The starting design was an 80-residue minibinder directed against a LamG domain-containing protein.

Target sequence: MEFWVKKDKIQWNDGLIEVLVNLTSKNKNGSIFIVKDSDNKLKFFHVLLGKGRTNVELDVSDLSSSETHHIAATWSVSKKETALYIDGGKKIAKSKIKY

Starting design: SEEEMKKLTKKMFEEAKKNGENALIIIISPDGRPIIFLANGELEVEASIDGDKVTVTYTYRDENGEVRTETRTYDISDLQ

Computed backbone of the complex, before any changes:
């Protein structure tokens, strides 16, 4: 298992891309990413190489960098579901995996 | 608070396990280091970052069905 983690403080509304987590399977066929994108949305991607990718996203431009935040990403390939939760469900997005 | 965030993490992992889902959780604090948790039904991982060091604790079932816990420390450059 390979993963990458953010080591610096996150700015939620700076219009810059920050990769929080990149977790890639050992054979490199599957990945998950959590990214604060330049549109100031937090995005959770589930990727199968050669099949496609699915994402969920939430606007995080209103989050305070001076407060603690809890981010949860869930997925099930067998159920074809992905979800992203912020602060215990104060923000929730869900999507279907199409592959 | 940190304790509230850890309780929320445990609650969400239990719910994900009940639903047969994988979960990854990040706790980001302004004055502390990010804490990352992962569970995929067979493997639980907790990672924390202190400077250039990442400490990762793995909990899994081995080939004999025994629960094992291992802790390893990595330099952040080794995770690229």
């Amino acid at each position: 298992m390979e993963f990458w983690v953010k080591k610096d403080k996150i700015q939620w509304n700076d219009g810059l891309i920050e990769v929080l987590v990149n977790l890639t399977s050992k054979n490199k066929n599957g990945s998950i990413f959590i990214v604060k994108d330049s549109d100031n949305k937090l995005k959770f991607f589930h990727v199968l190489l050669g099949k496609g990718r699915t994402n969920v996203e939430l606007d995080v431009s209103d989050l305070s960098s001076s407060e603690t935040h809890h981010i949860a990403a869930t997925w099930s390939v067998s159920k074809k579901e992905t979800a992203l939760y912020i602060d215990g469900g104060k923000k929730i997005a869900k999507s279907k995996i199409k592959y | 608070s940190e304790e509230e965030m850890k309780k929320l993490t445990k609650k969400m992992f239990e719910e994900a396990k009940k639903n047969g889902e994988n979960a990854l959780i990040i706790i980001i604090s302004p004055d502390g280091r990010p804490i990352i948790f992962l569970a995929n039904g067979e493997l639980e991982v907790e990672a924390s970052i202190d400077g250039d060091k990442v400490t990762v604790t793995y909990t899994y079932r081995d080939e004999n069905g025994e629960v094992r816990t291992e802790t390893r420390t990595y330099d952040i450059s080794d995770l690229q």

All structures described here, and all gains, losses and neutral effects, were estimated by computation rather than measured.

The binder's first strand ran along a target strand, with binder Asn22, Leu24, Ile26 and Ile28 forming backbone hydrogen bonds to target Trp75, Ala73, Ile71 and His69, respectively. The side chains of the latter three binder residues met a hydrophobic surface comprising target Ile10, Trp12, Leu20, Val21, Ile34 and Trp75. On the other face of the paired strands, the binder's helix covered target His70, Ala72 and Tyr85. Its later strands and loops reached the target's N-terminal segment.

## Mutant 1: I27G and I28M

The I27G/I28M mutant was built from the starting design, the initial template, and was predicted to be the weaker binder. In the first strand, Ile27 had rested against target His70, whereas Gly27 only grazed target His69. Met28 preserved the backbone pairing and the contacts with target Ile10 and Trp12, but binder Ile26 lost target Ile34. Glycine's missing side chain and poor strand propensity offered the likelier explanation, although neither substitution was tested alone. The template was kept.

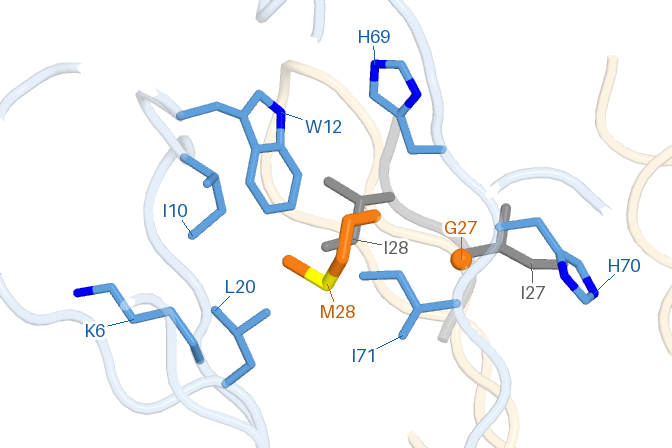
I27G and I28M near target Ile10, Trp12, His69 and His70, with old side chains in gray, new ones in orange and target residues in blue. Each close-up shows one of several predicted models, with close polar atoms joined by dashes; the text goes by what most predictions agree on, which may be fewer bonds.

## Mutant 2: V45M

Swapping in V45M gave a stronger predicted binder. This third-strand residue only brushed the target, at Met1 before the substitution and at Phe3 afterward. The new contacts arose elsewhere: binder Leu24 engaged target Ile32 and Ile34, and binder Gln80 met target Trp4. The longer, flexible side chain may therefore have acted indirectly, by adjusting how the binder was seated. This mutant became the template.

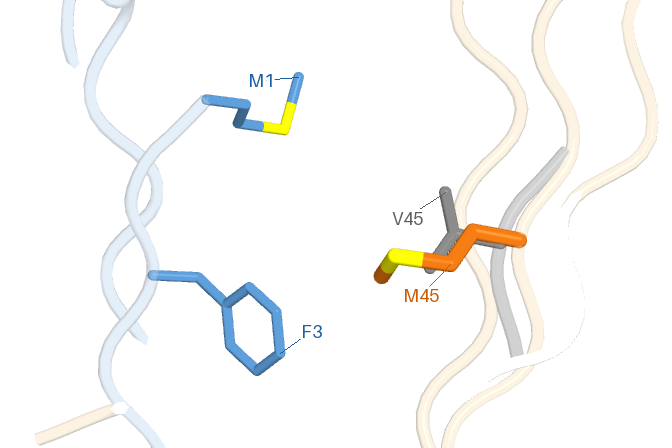
V45M beside target Met1 and Phe3.

## Mutant 3: P34M and L38F

When the template took on P34M and L38F, the result was a large improvement in computed binding. Both lay in the second strand. Pro34 had skimmed target Val5 and Lys6, while Met34 settled against that lysine. Phe38 retained leucine's contacts with target Met1 and Leu23 and extended to Ile32 and Trp75, suggesting that the aromatic ring filled this hydrophobic region more completely.

Nearby packing also shifted, with binder Ile28 gaining target His69 and binder Ile36 gaining target Val21. The two substitutions could not be credited separately, and both were carried forward in the new template.

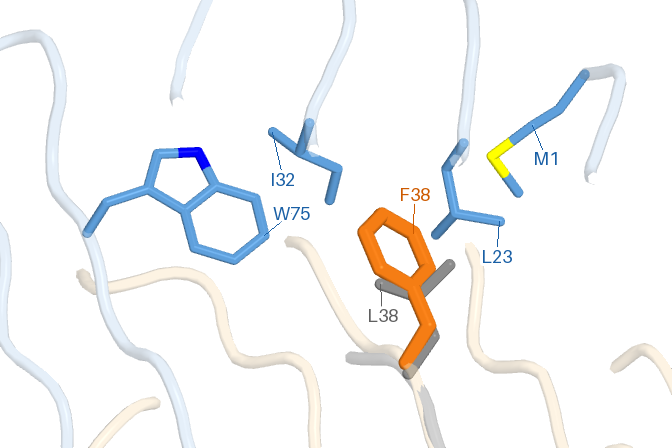
L38F among target Met1, Leu23, Ile32 and Trp75.

## Mutant 4: E21L and S29M

Carrying E21L and S29M, the binder was expected to bind about as well as the template. Loop residue Glu21 had touched target Trp75 and lain near the like charge of target Glu81; Leu21 instead met target Thr74 and Ser76. In the first strand, Met29 firmed up serine's marginal contact with target Thr68. Binder Pro30 gained a backbone hydrogen bond to target Lys9, but binder Met5 and Ile28 lost their packing against target His69. These changes may have offset one another, and neither substitution was retained.

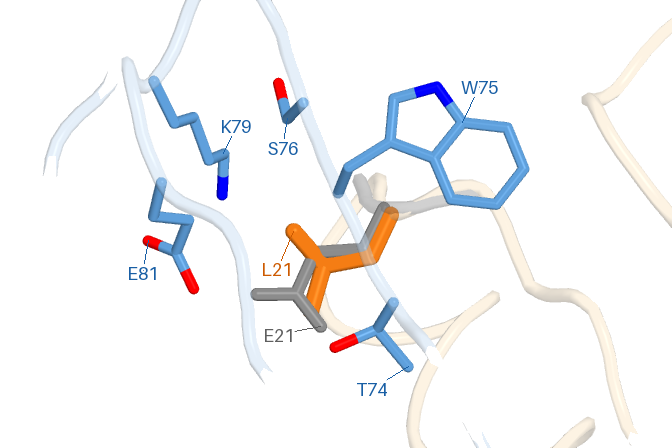
E21L near target Thr74, Trp75, Ser76 and Glu81.

## Mutant 5: G41P

In the model, the G41P mutant looked like a worse binder than the template. Neither residue at this loop position made a lasting target contact. However, binder Leu24, Ile36 and Phe38 lost target Ile34, Val21 and Ile32, respectively, while binder Met45 gained target Met1. Proline restricts the backbone far more than glycine and may have displaced the neighboring strands. It was not adopted.

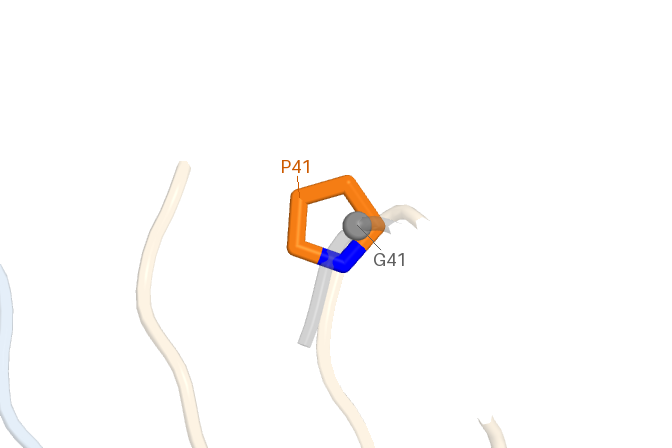
G41P, with no target residue close enough to be drawn.

## Mutant 6: L24N and F38L

Built from the template, the L24N/F38L mutant was predicted to be by far the weaker binder. Leu24 had nestled among target Ile32, Ile34 and Trp75. Asn24 kept only the tryptophan, and its backbone pairing moved from target Ala73 to Thr74 and Trp75. Leu38 held none of phenylalanine's contacts, and binder Asn19 lost its hydrogen bond to target Lys79.

Because Leu38 had reached the target in earlier designs, a polar amide at the hydrophobic site of residue 24 plausibly contributed to the disruption, though its effect was not isolated. Both substitutions were discarded.

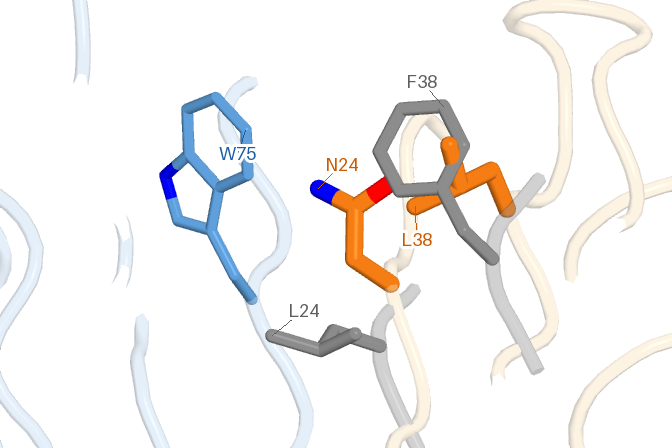
L24N and F38L near target Trp75, with the old binder laid onto the new pose.

## Mutant 7: E21N and L79F

Introducing E21N and L79F left predicted binding much like the template's. Asn21 removed the negative charge near target Glu81 and stayed against target Trp75. Near the binder's C-terminus, Phe79 kept leucine's contact with target Phe3 and added backbone hydrogen bonds to target Trp4 and Val5, while binder Gln80 lost its bond to that valine. The tail appeared to have exchanged one attachment for another, and the template was unchanged.

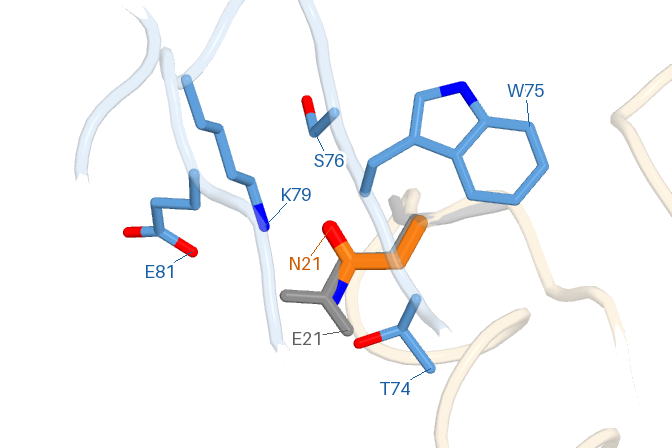
E21N beside target Trp75 and Glu81.

## Mutant 8: E21L

When the binder took on E21L alone, computed binding showed essentially no change. Leucine traded glutamate's contact with target Trp75 for one with target Thr74 and removed the charge near target Glu81. Together with the earlier substitutions here, this suggested that the apparent repulsion cost little, perhaps because solvent screened it. Glu21 was kept.

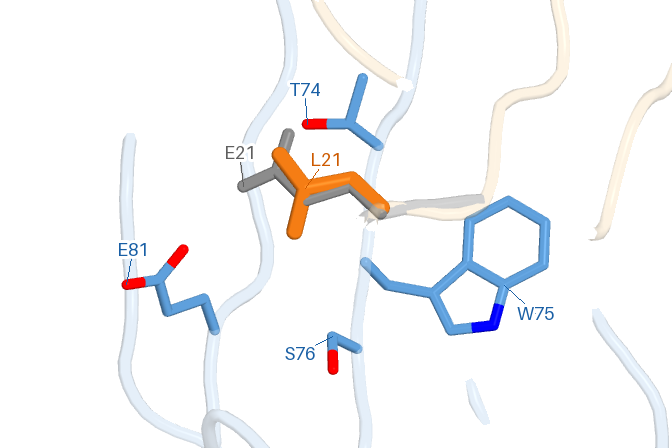
E21L alongside target Thr74, Trp75, Ser76 and Glu81.

## Mutant 9: S48E

With S48E, the binder was expected to be about equal to the template in affinity. Neither serine nor glutamate at this third-strand position engaged the target consistently, so the added charge presumably had little to interact with across the interface. The substitution was not carried forward.

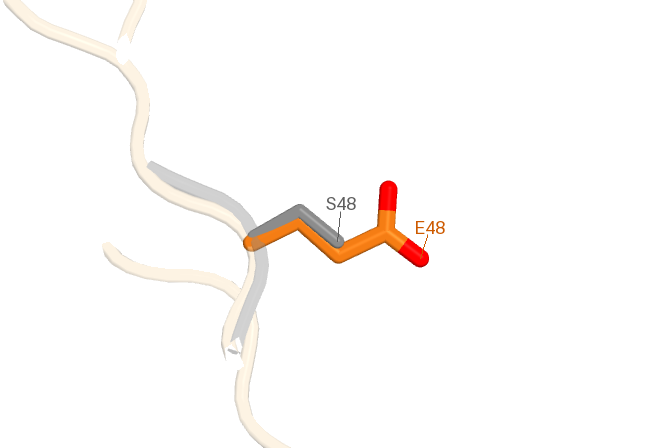
S48E, with no target residue near enough to appear.

## Mutant 10: Y58E

The Y58E mutant looked neither better nor worse than the template in predicted binding. In the fourth strand, Tyr58 had made only glancing contact with target Phe3, and Glu58 was similarly peripheral to target Met1. This marginal role probably explained why an acid could replace an aromatic ring. The template was retained.

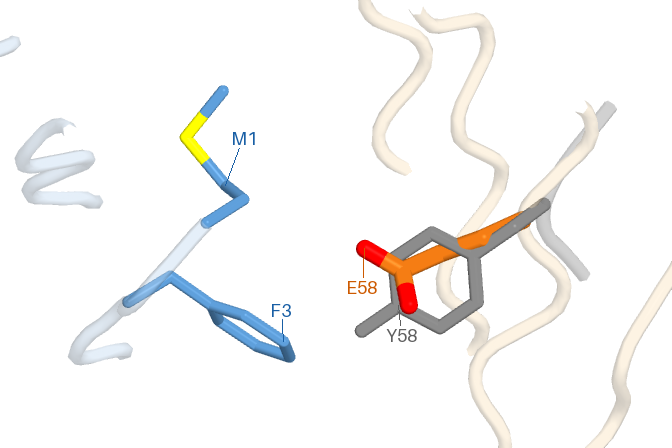
Y58E near target Met1 and Phe3.

## Mutant 11: A23E

The A23E mutant, made from the template, was predicted to bind far more weakly. Ala23 had sat in the first strand, lightly touching target Ala73, Thr74 and Trp75. The mutant could not be placed reliably on the target, so its contacts were unknown. One possibility was that a long, charged side chain did not fit beside the paired strands, where target Glu81 might also have repelled it. Alanine was kept.

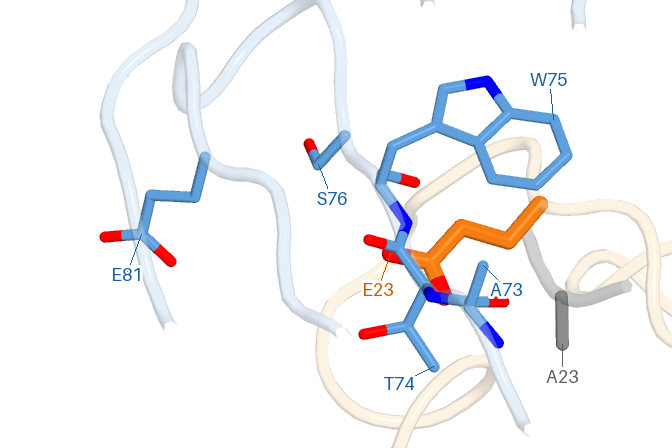
A23E near target Ala73, Thr74, Trp75 and Glu81, with the mutant laid onto the earlier design's pose.

## Mutant 12: M12W and L24V

Swapping in M12W and L24V produced a weaker binder in the model. On the binder's helix, Trp12 kept methionine's contacts with target Ala72 and Tyr85 and added target His70. Val24 maintained the strand pairing and still met target Ile32 and Trp75, but fell short of target Ile34. Binder Ile28 also lost packing against target Ile10 and His69, as did binder Phe38 against target Ile32. Extra bulk on the helix, reduced reach from the strand, or both could have been responsible. Neither substitution was adopted.

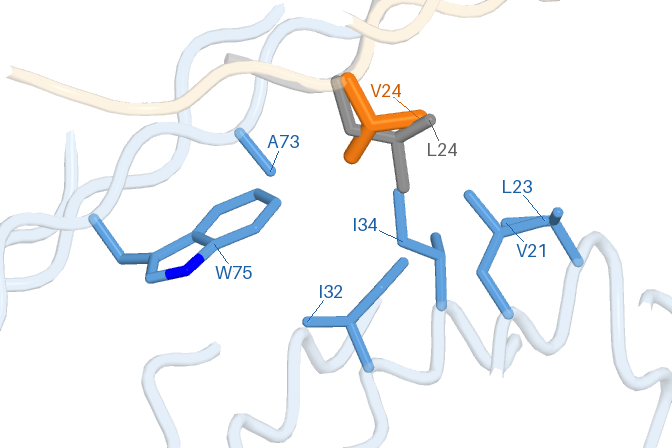
L24V among target Ile32, Ile34, Ala73 and Trp75.

## Mutant 13: T9A

Giving the template T9A resulted in a predicted loss of binding. Thr9, on the binder's helix, had formed a hydrogen bond with target His70, which alanine, lacking a hydroxyl group, merely brushed. Binder Ile26, Ile27 and Ile28 also lost packing against target Leu20, His70 and His69, respectively. The hydrogen bond thus seemed to help seat the first strand as well as the helix. Thr9 was retained.

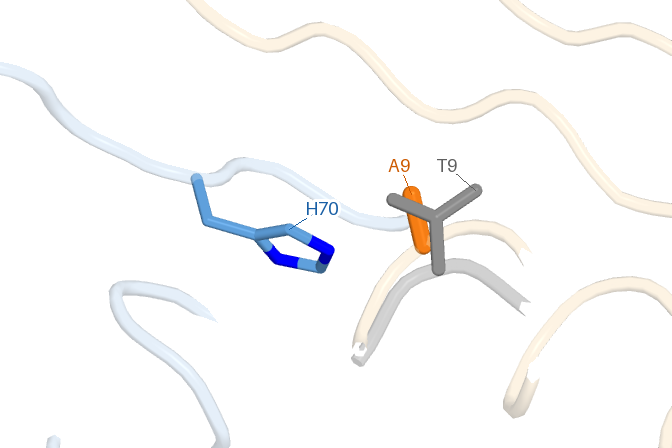
T9A beside target His70.

## Mutant 14: L43I

Carrying L43I, the binder was computed to be little different from the template in affinity. Loop residue Leu43 had leaned on target Met1, whereas its β-branched isomer scarcely reached it. That contact apparently contributed little, and the template stayed as it was.

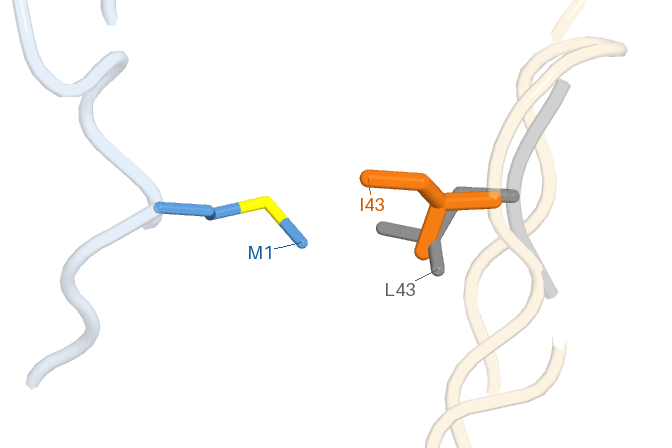
L43I next to target Met1.

## Mutant 15: M12W

The single M12W mutant looked like a worse binder than the template in the prediction. Tryptophan preserved methionine's contacts with target Ala72 and Tyr85 and added target His70 and Gly88, so the contacts did not explain the decline. The rigid indole may have fitted between helix and target less comfortably than flexible methionine. M12W was not kept, and its cost here left open whether L24V had done any harm in mutant 12.

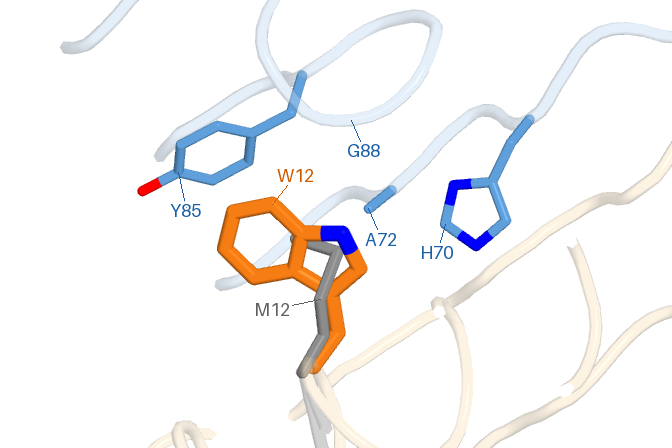
M12W among target His70, Ala72, Tyr85 and Gly88.

## Mutant 16: I28S and I76V

The I28S/I76V mutant was derived from the template and had the weaker predicted affinity. Ser28 kept the backbone bond to target His69 but gave up isoleucine's packing against target Ile10, Trp12 and His69. In the binder's C-terminal loop, Val76 held target Lys7 but lost target Val5. The salt bridge from binder Asp52 to target Lys7 also disappeared, although binder Pro30 and Met34 gained contacts with target Lys9 and Ile10, respectively. Reduced hydrophobic burial was a plausible cause, but could not be assigned to either substitution alone. Both were discarded.

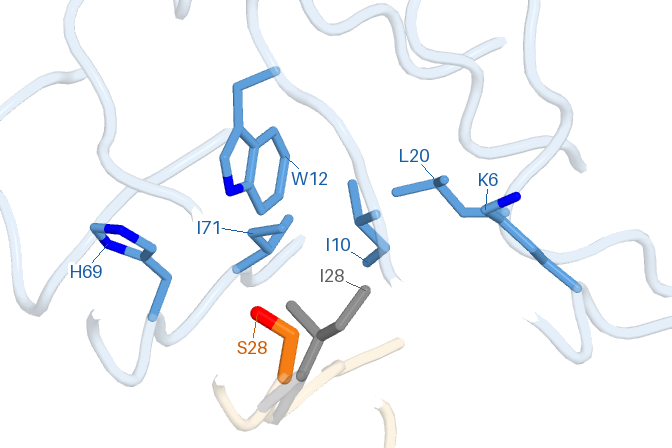
I28S near target Ile10, Trp12 and His69.

## Final design and target preferences

The best design was mutant 3, which carried P34M, L38F and V45M. It was predicted to bind far better than the starting design, and its interface was modelled with confidence.

Final design: SEEEMKKLTKKMFEEAKKNGENALIIIISPDGRMIIFFANGELEMEASIDGDKVTVTYTYRDENGEVRTETRTYDISDLQ

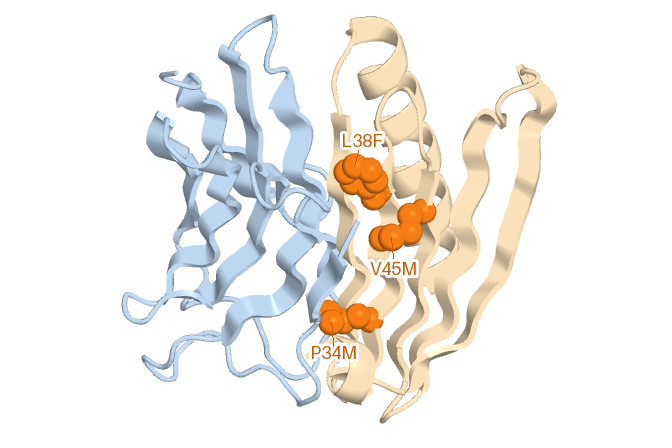
The whole final complex, with the target in pale blue, the binder in pale orange and the P34M, L38F and V45M side chains as orange spheres.

The predictions favored a binder strand paired with the target from His69 to Trp75, with sizable aliphatic residues at binder positions 24, 26 and 28 covering the adjacent hydrophobic surface. Phe38 and Met34, introduced together, extended that coverage, while Met45, which lay against target Leu23 in the final model, helped on its own. On the opposite face, the favored arrangement placed a hydrogen-bonding Thr9 and a hydrophobic Ile27 against target His70, and a flexible Met12 over target Ala72 and Tyr85.

The predictions disfavored glutamate in place of the binder's small Ala23, proline at Gly41, tryptophan at Met12 and alanine at Thr9. They also disfavored the double substitutions that made binder residue 24, 27 or 28 smaller or polar. The changes tried at binder positions 21, 29, 43, 48, 58 and 79 made little difference. Overall, the models favored preserving the strand pairing and the hydrogen bond to target His70, and filling the neighboring hydrophobic surface without crowding the helix.